# Editing a minibinder against a Chloroflexota nuclease

An isoleucine in one of the target's loops makes a natural landmark, with greasy side chains from a helix and a strand of the starting binder gathered around it. The target is a putative pre-16S rRNA nuclease from Chloroflexota, possibly a single domain of it, and the binder is an 86-residue miniprotein. Plausible as they may look, all structures and binding effects here were computed, never measured.

Target sequence: MARTLALDIGNRRIGAAVSDVTKLIARPLCVIDRQREDAVARVIALVAEHEADEVVVGLPLHADGNLSEQARQVQAFVEALGARLGVPIRWVDERYTTQDARRVLAEVRRRKQPDHDDAIAAAVILQRYLDERVGGARSSPAIIHRP

Starting binder: MITAFELFDYLRDNGYGDIDLSPNQKRQLSIILRIVNDIFKDVNPDDDVTVEMELYPTKDGNYVAIAFKFDKDGNEIDAAIFKIKQ

Predicted structure:
């Protein structure tokens, strides 16, 4: 059984997330510091370690479909990765992220834990991909604490 | 250690009783919480960790859920994100 790996590629840091073997759950995995290590080699190692059969990457386009500067840098990383990676890389178009996905990301960022937040952002990208057809809906989250 | 069944029962009894989950969604949540428990498996009462779940309704009556694990200082140390479908 194989997993899906997801990446939220930034200029300095890459958030990584991985699915469970049933591809039902997205779990934040780690944050790669591009200044401290070879990020392409690290992703290849993560794919092997977790036995991923695909990699998913968020592509931040402008609303009009034109590439942002960040999207061009993401594409350059994905091209370098694809030259060495033995599994398909799939894009998630973030222009039309549903209201539900935006609410989840806003809650993650509100918690203000930056190192973990990048990995959670990758997990949100992964969950959306695993769902394929997330529709937007107004939400009031049910929050339950059990100390 | 908190099991997936204990977390599910707590959420049902205290957190989402007004949320109309279908029988299939309840079954999915029970199955997925067992997986989450394995992922979080070191939820130890002596470590003062807490577990929190948030549910976000989506179109067509589905939900996106996030389970969070926090340490004693309130730092988020693990998470699991999943969908439950009608």
């Amino acid at each position: 059984m194989a997993r899906t790996l997801a990446l939220d590629i930034g200029n300095r840091r890459i958030g990584a997330a991985v699915s469970d073997v049933t591809k039902l759950i997205a779990r934040p995995l780690c944050v790669i510091d591009r200044q401290r290590e070879d990020a392409v080699a690290r992703v290849i190692a993560l794919v092997a370690e977790h036995e991923a059969d695909e990699v998913v990457v968020g592509l931040p386009l402008h609303a009009d479909g034109n590439l942002s500067e960040q999207a061009r840098q993401v594409q350059a990383f994905v091209e370098a990765l694809g030259a060495r990676l033995g599994v398909p890389i799939r894009w998630v178009d973030e222009r039309y992220t549903t209201q539900d996905a935006r609410r989840v990301l806003a809650e993650v960022r509100r918690r203000k834990q930056p190192d973990h937040d990048d990995a959670i952002a990758a997990a949100v990208i992964l969950q959306r991909y695993l769902d394929e057809r997330v529709g937007g809906a107004r939400s009031s989250p049910a929050i339950i604490h059990r100390p | 250690m908190i099991t997936a069944f204990e977390l599910f029962d707590y959420l049902r009894d205290n957190g989402y009783g007004d949320i109309d989950l279908s029988p299939n969604q309840k079954r999915q949540l029970s199955i997925i919480l067992r997986i989450v428990n394995d992922i979080f498996k070191d939820v130890n009462p002596d470590d003062d960790v807490t577990v929190e779940m948030e549910l976000y309704p989506t179109k067509d009556g589905n939900y996106v859920a996030i389970a969070f694990k926090f340490d004693k200082d309130g730092n988020e140390i693990d998470a699991a994100i999943f969908k439950i479908k009608q």

That landmark is the target's Ile25. Nearby, the binder's three strands lay across the target helices bearing Val104 and Gln127. A script chose the edits, all in the binder, and each mutant was compared with the parent, the best design up to that point.

## 1. Leu11→Ile/Leu55→Asn/Ala79→Glu/Phe82→Leu

Leu11 rested on the target's Ile144, and Leu55 shared a backbone hydrogen bond with its Ala142. Ala79 and Phe82 touched the target's Pro28 and Ile25, respectively.

This mutant was predicted to be affinity-lowering, and the starting design remained the parent. No reliable binding arrangement emerged. A charge against proline's nonpolar ring may have been costly, though any of the edits could have contributed.

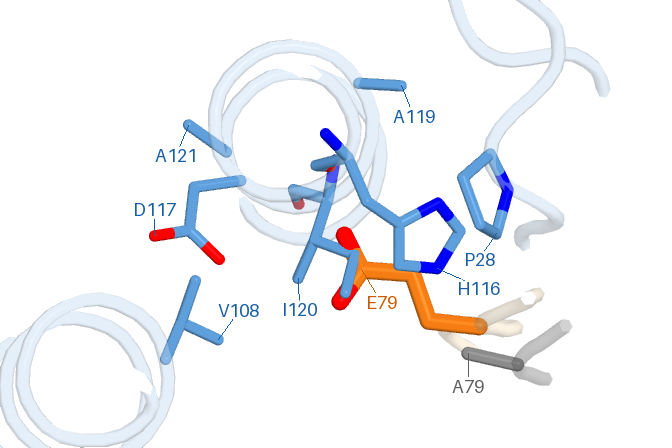
Ala79→Glu overlaid on the parent's pose near the target's Pro28, Val108 and Ile120, with the old side chain gray, the new one orange and target residues blue. These views use one predicted model apiece and draw its polar contacts as dashes; the discussion ignores those that don't recur across predictions.

## 2. Val64→Arg/Ala79→Val

Val64, on the second strand, only grazed the target's Val104 and Gln127. Ala79, on the third, sat against the target's Pro28.

With this pair, predicted binding improved greatly, and the mutant became the parent. Arg64 formed salt bridges with the target's Asp100 and Asp131 while lying along Val104 and Gln127. Val79 kept Pro28 and added the target's Val108. Both edits probably helped: arginine offers a long stem for packing and a positive tip for acids, while valine adds nonpolar bulk.

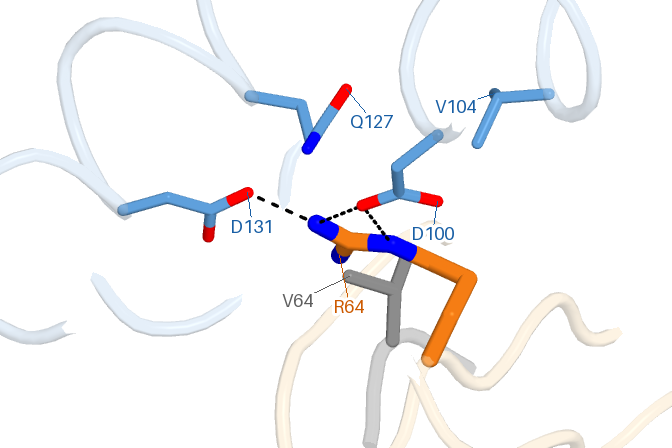
Val64→Arg with the target's Asp100, Val104, Gln127 and Asp131.

## 3. Ile81→Met/Lys83→Asn

Ile81 packed against the target's Val104 and Gln127, its backbone hydrogen-bonded to the target's Ala26. Lys83 made a salt bridge with the target's Asp131.

Under these edits, the modelled interface became weaker, so the parent stayed. Met81 kept the backbone bond but traded Val104 for the target's Ala123 and Val124, and Asn83 hydrogen-bonded to Asp131. The binder also shifted, breaking Glu54's salt bridge to the target's Arg111 and Tyr56's hydrogen bond to its Asp100. The longer methionine may have unsettled the fit.

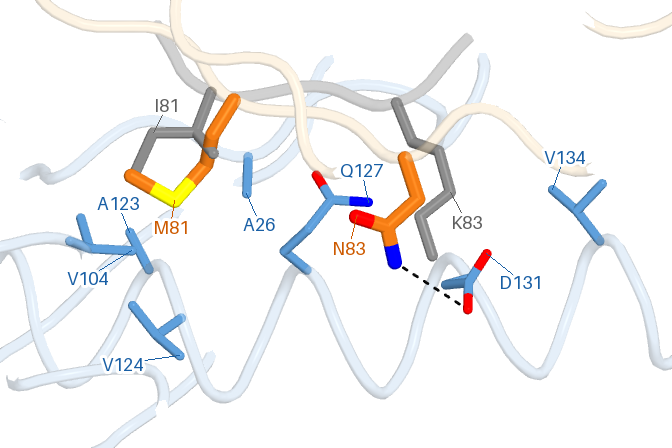
Ile81→Met/Lys83→Asn with the target's Ala26, Val104, Val124, Gln127 and Asp131.

## 4. Met1→Tyr/Leu55→Asn/Ala80→Gly

Neither Met1 nor Leu55 had a lasting target contact in this parent. Ala80 brushed the target's Ile25, Ala26 and Arg27.

For this mutant, the model expected binding to fall sharply, and it was dropped. It had no convincing pose. Glycine and asparagine both favor strands poorly, so the damage may have been to the binder's own sheet.

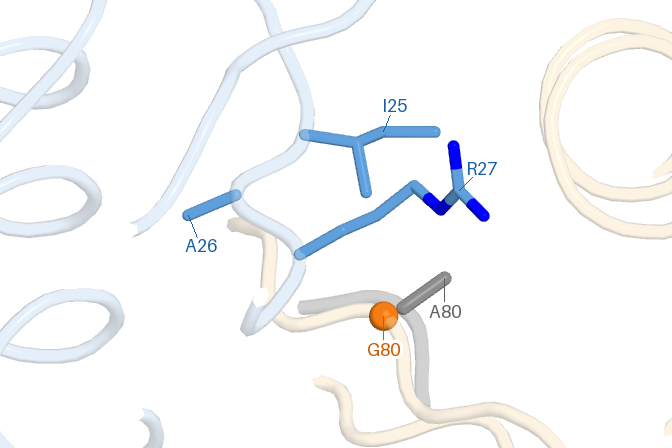
Ala80→Gly beside the target's Ile25, Ala26 and Arg27.

## 5. Ile39→Phe/Glu52→Asp/Phe70→Trp

Ile39, on the second helix, leaned on the target's Arg27. Phe70 packed against the target's Arg111, which Glu52 just reached.

The prediction marked this trio as affinity-lowering, and it was set aside. Phe39 spread onto the target's Ser19, Asp20 and Ile25, Trp70 stayed on Arg111, and Asp52 fell out of reach. The binder moved, perhaps to accommodate the larger rings. Touching more residues need not mean fitting better.

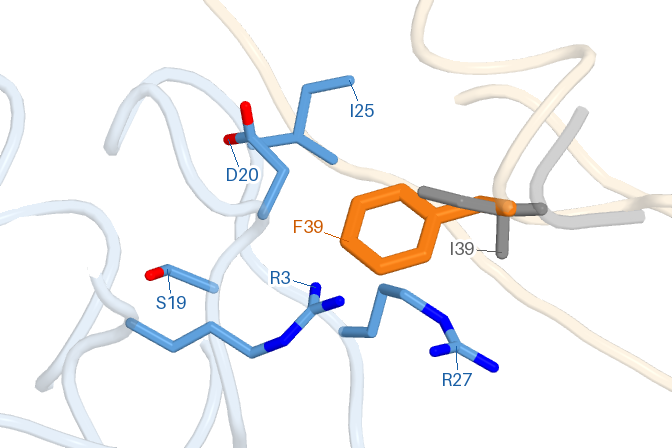
Ile39→Phe among the target's Ser19, Asp20, Ile25 and Arg27.

## 6. Met1→Arg/Leu55→Arg/Pro57→Leu/Asp78→Gln

Of these residues, only Asp78 held the target steadily, through a salt bridge to Arg27.

Predicted binding suffered badly, and the parent was kept. The complex could not be modelled with confidence. Neutral glutamine cannot replace a salt bridge, but the first-strand changes could equally have disturbed the fold.

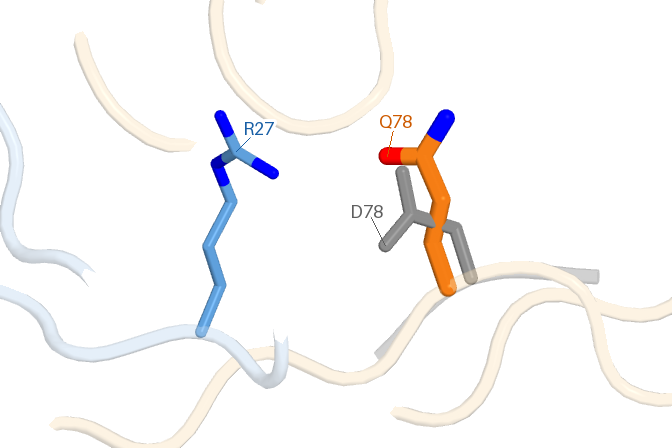
Asp78→Gln next to the target's Arg27.

## 7. Asp60→Glu/Phe68→Tyr/Lys83→Asp/Lys85→Ala

Phe68 lay on the target's Val108 and Arg111, and Lys83 paired with its Asp131. Asp60 and Lys85 had no regular partners.

Under this set, the interface was predicted to become much weaker, and nothing was carried forward. No trustworthy pose was found. Repulsion is a reasonable suspect, since Asp83 put a negative charge where the parent faced the target's Asp131.

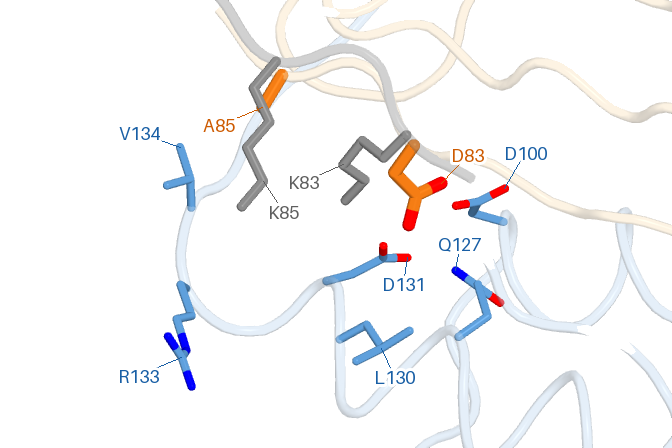
Lys83→Asp/Lys85→Ala overlaid on the parent's pose near the target's Gln127, Asp131 and Val134.

## 8. Val43→Asn/Tyr56→Trp/Glu76→Gln/Lys85→Phe

Tyr56 hydrogen-bonded to the target's Asp100 and rested on Arg103. Glu76 skimmed the target's Val108, Arg111 and Lys112, while Val43 and Lys85 made no sustained contact.

Here the model expected binding to rise, and the mutant became the parent. Trp56 kept the hydrogen bond and extended over the target's Val104 and Glu107. Phe85 settled on the target's Asp131, Val134 and Gly135, Gln76 packed against Arg111 and Lys112, and Asn43 grazed the target's Arg27. The pose shifted and Lys83 lost its salt bridge. Broader packing probably outweighed that loss, though no single edit can claim the gain.

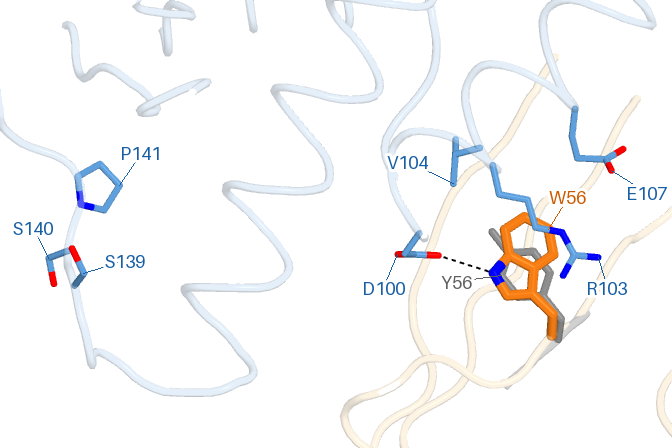
Tyr56→Trp with the target's Asp100, Arg103, Val104 and Glu107.

## 9. Lys59→Arg/Arg64→Lys/Phe68→Leu

Lys59 hydrogen-bonded to the target's Gln99, Arg64 bridged its Asp100 and Asp131, and Phe68 covered its Glu107, Val108 and Arg111.

This variant came out as affinity-lowering in the prediction and was discarded. Arg59 kept its bond, but Lys64 lost Asp131 and Val104, and Leu68 retained only Val108. Lysine matches arginine's charge without its broad, forked tip, which may be what spanning both aspartates takes.

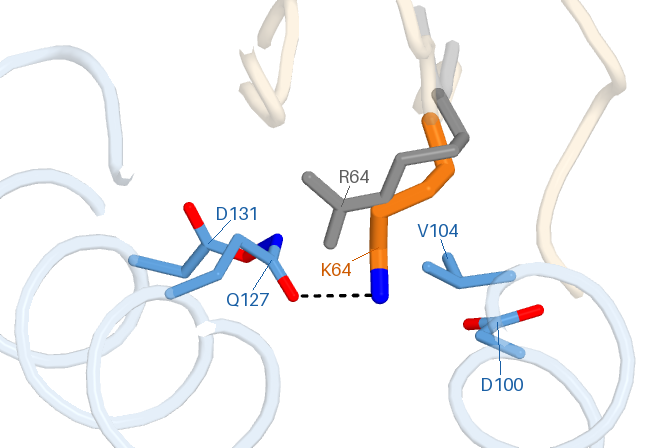
Arg64→Lys with the target's Asp100, Val104, Gln127 and Asp131.

## 10. Ile39→Asp/Arg64→His/Ala80→Phe/Ile81→Trp

Ile39 touched the target's Arg27, and Ala80 lightly met the same stretch. Arg64 paired with the target's two aspartates and, like Ile81, packed on its Val104 and Gln127.

Computed binding suffered severely, leaving the parent in place. The binder had no dependable pose. Histidine is short and mostly neutral, an unlikely substitute for Arg64, and adjacent large rings may have crowded the third strand.

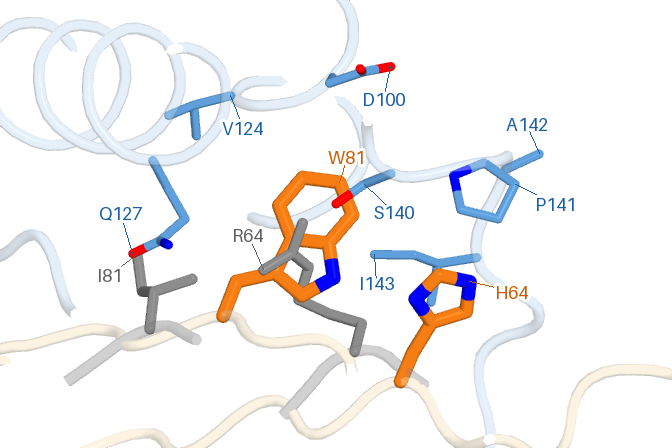
Ile81→Trp/Arg64→His near the target's Asp100, Val124 and Gln127.

## 11. Asp46→Asn/Phe68→Gly

Asp46 sat in a loop with no steady hold on the target. Phe68 lay across the target's Glu107, Val108 and Arg111.

Under this pair, the modelled interface weakened, and the parent stood. Neither new residue kept up a contact, and Lys59 lost its bond to the target's Gln99. Removing the ring may have cost packing in this setting, although its effect was not separated from that of Asn46.

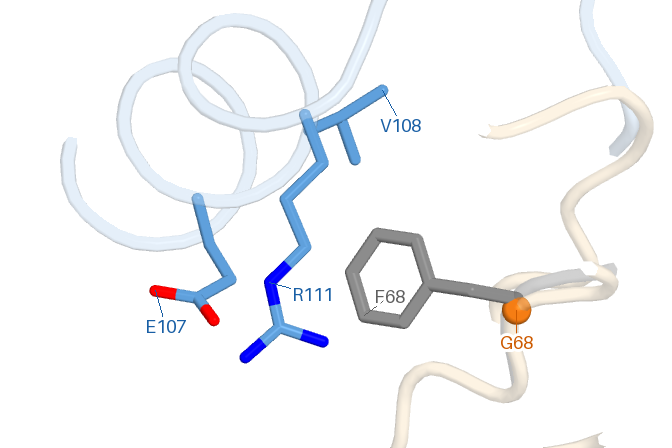
Phe68→Gly opposite the target's Glu107, Val108 and Arg111.

## 12. Ile31→Tyr/Thr58→Ile/Ala67→Val

Thr58 packed against the target's Asp100. Ile31, on the second helix, and Ala67, on the second strand, had no persistent target contacts.

For these edits, binding was expected to rise, and the mutant took over as parent. Tyr31 reached the target's Leu24, extending the nonpolar patch around Ile25. Ile58 stayed on Asp100, and Val67 still had no partner. The new ring contact may have helped, as may the preference of isoleucine and valine for strands.

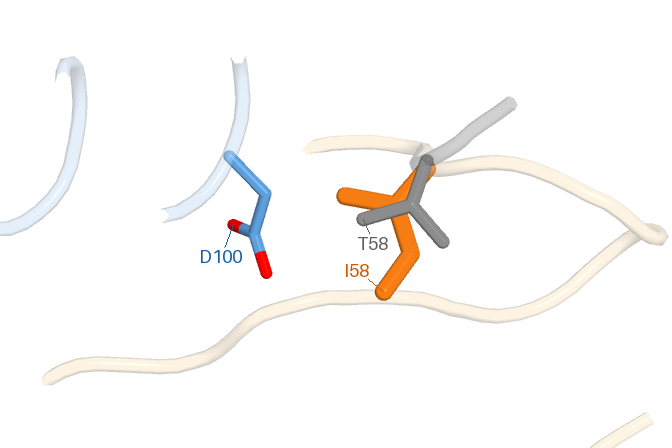
Thr58→Ile against the target's Asp100.

## 13. Asn43→Arg/Glu54→Ile/Phe82→Leu

Asn43 grazed the target's Arg27, and Phe82 packed on its Ile25. Glu54 formed salt bridges with the target's Arg110 and Arg111, close to the like-charged Glu107.

This mutant was predicted to lower affinity and was not kept. Arg43 hydrogen-bonded to the backbone of the target's Pro28 but brought positive charge near Arg27. Ile54 packed on Glu107, and Leu82 stayed on Ile25. Repulsion at 43, or a greasy side chain among charges at 54, could account for the decline.

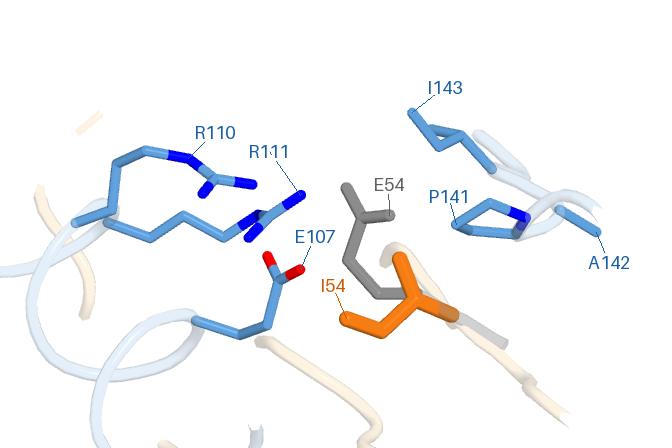
Glu54→Ile with the target's Glu107, Arg110 and Arg111.

## 14. Asn43→Tyr/Trp56→Tyr/Phe85→Tyr

Asn43 lay at the fringe of the target's Arg27. Trp56 bonded to the target's Asp100 and covered Arg103, Val104 and Glu107, while Phe85 rested on its Val134 and Gly135.

Predicted binding was essentially unaffected, so the parent remained. Tyr56 kept Asp100 and Arg103, Tyr85 kept Val134, and Tyr43 made only glancing contact. Tyrosine apparently supplied enough of the same ring packing.

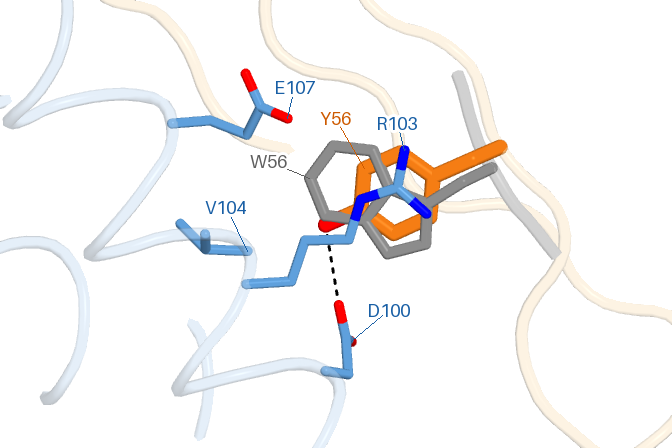
Trp56→Tyr with the target's Asp100, Arg103, Val104 and Glu107.

## 15. Ile35→Leu/Trp56→Glu/Phe68→Gln

Ile35 touched the target's Asp20 and Ile25. Trp56 and Phe68 lay along the target helix from Asp100 to Arg111.

Under these changes, the computed interface grew weaker, and the mutant was rejected. Leu35 swapped Asp20 for the target's Thr22, and Gln68 held only Val108. Glu56 gained a salt bridge to the target's Arg103 but gave up the ring's packing, probably a poor exchange.

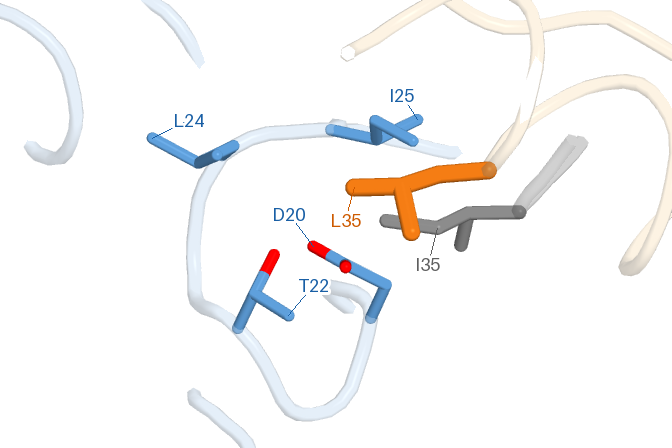
Ile35→Leu with the target's Asp20, Thr22, Leu24 and Ile25.

## 16. Trp56→Arg/Phe70→Ser/Ala80→Lys

Trp56 covered the target's Arg103 and its neighbors, Phe70 packed on its Arg111, and Ala80 skimmed its Ile25 to Arg27.

The model expected binding to fall steeply, and the parent was retained. No credible pose emerged. Two rings were gone, and the new positive charges may have been repelled by the target's Arg103 and Arg27.

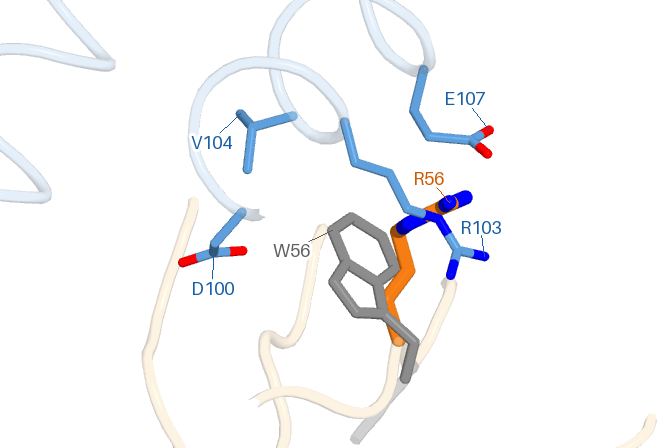
Trp56→Arg overlaid on the parent's pose near the target's Asp100, Arg103, Val104 and Glu107.

## 17. Glu54→Ser/Trp56→Phe/Asp60→Gly/Phe68→Gly

Glu54 paired with the target's Arg110 and Arg111, and Trp56 and Phe68 packed along that same helix. Asp60 had no steady partner.

This variant was predicted to be affinity-preserving and did not replace the parent. Ser54 hydrogen-bonded to the target's Glu107 and Arg111, Phe56 kept Arg103, and the glycines offered little contact. Unlike in mutant 11, losing Phe68 brought no net penalty, possibly because serine removed the repulsion with Glu107.

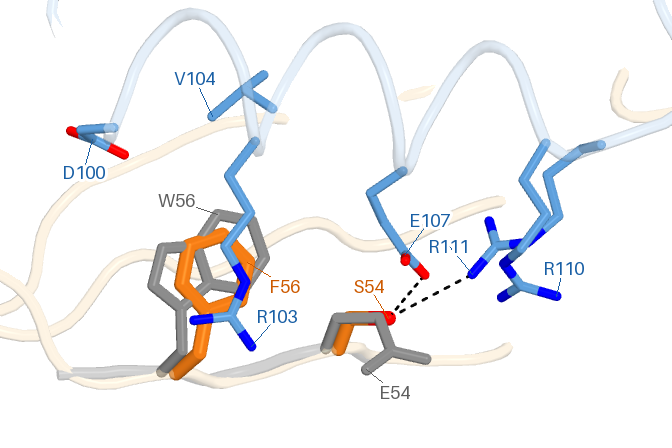
Trp56→Phe/Glu54→Ser with the target's Arg103, Glu107, Arg110 and Arg111.

## 18. Ala4→Lys/Ile19→Leu/Phe68→Gly/Val79→Ile

The binder's Ala4 and Ile19 made no regular target contact. Phe68 covered the target's Glu107, Val108 and Arg111, and Val79 touched its Pro28 and Val108.

Modelled binding was about unchanged, and the parent stayed. Ile79 kept both partners, while Lys4, Leu19 and Gly68 had none. The binder's Glu54 and Ile66 picked up packing on Glu107, perhaps compensating for the ring, whose importance seemed to depend on context.

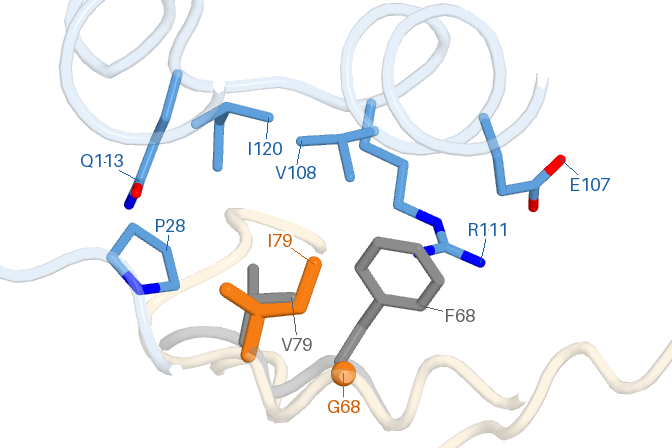
Val79→Ile/Phe68→Gly with the target's Pro28, Glu107, Val108 and Arg111.

## 19. Tyr16→Phe/Glu54→Asp

The binder's Tyr16 had no lasting target contact. Glu54 reached the target's Arg110 and Arg111.

Under this pair, the predicted interface became neither stronger nor weaker, and the parent was kept. Phe16 gained no contact. The shorter Asp54 lost both salt bridges and stayed near the target's Glu107, suggesting that those bridges had contributed little overall.

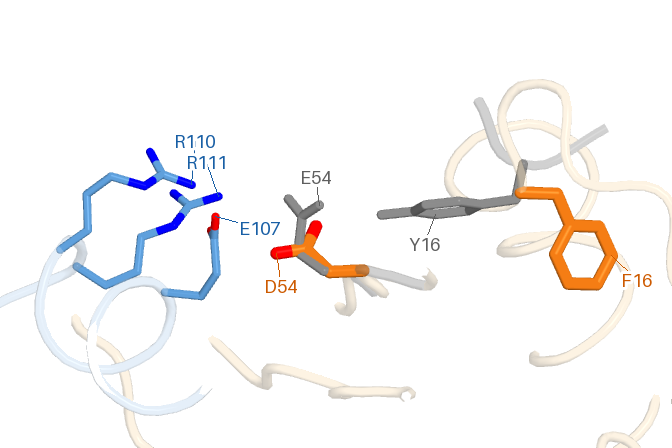
Glu54→Asp/Tyr16→Phe, with the target's Glu107, Arg110 and Arg111.

## The best design and what the predictions favor

The best design was mutant 12, which also carried the edits of mutants 2 and 8. Its interface was confidently modelled, and its predicted binding far exceeded that of the starting design.

Final binder: MITAFELFDYLRDNGYGDIDLSPNQKRQLSYILRIVNDIFKDNNPDDDVTVEMELWPIKDGNYRAIVFKFDKDGNQIDVAIFKIFQ

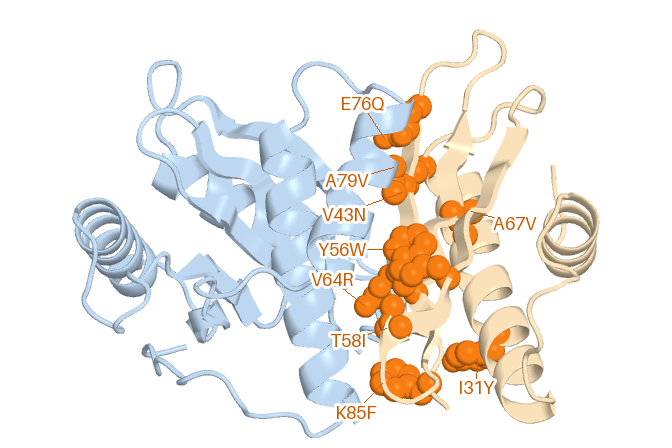
The whole final complex, with the target pale blue, the binder pale orange and side chains that differ from the start shown as orange spheres.

The predictions favor arginine at binder position 64, spanning the target's Asp100 and Asp131, together with valine or isoleucine at 79 against the target's Pro28 and Val108. They favor an aromatic ring at 56 over the target's Arg103, and another at 85 on its Val134. Ile81 holds the third strand to the target's Ala26 and Val104, and Asp78 pairs with the target's Arg27. Around the target's Leu24 and Ile25, the preferred surface is largely nonpolar, built from the binder's Tyr31, Ile32, Ile35, Val36 and Phe82. Position 54 accepts acidic or small polar residues, and the ring at 68 is sometimes dispensable.

Since edits came in groups, the warnings are inferences. The predictions disfavor a charge at 56 or 79, shorter replacements for Arg64, added bulk at 81, and like charges facing the target's Arg27 or Asp131. Leu55 and Ala80 are also best left alone, because every mutant that changed either one lost its confident pose.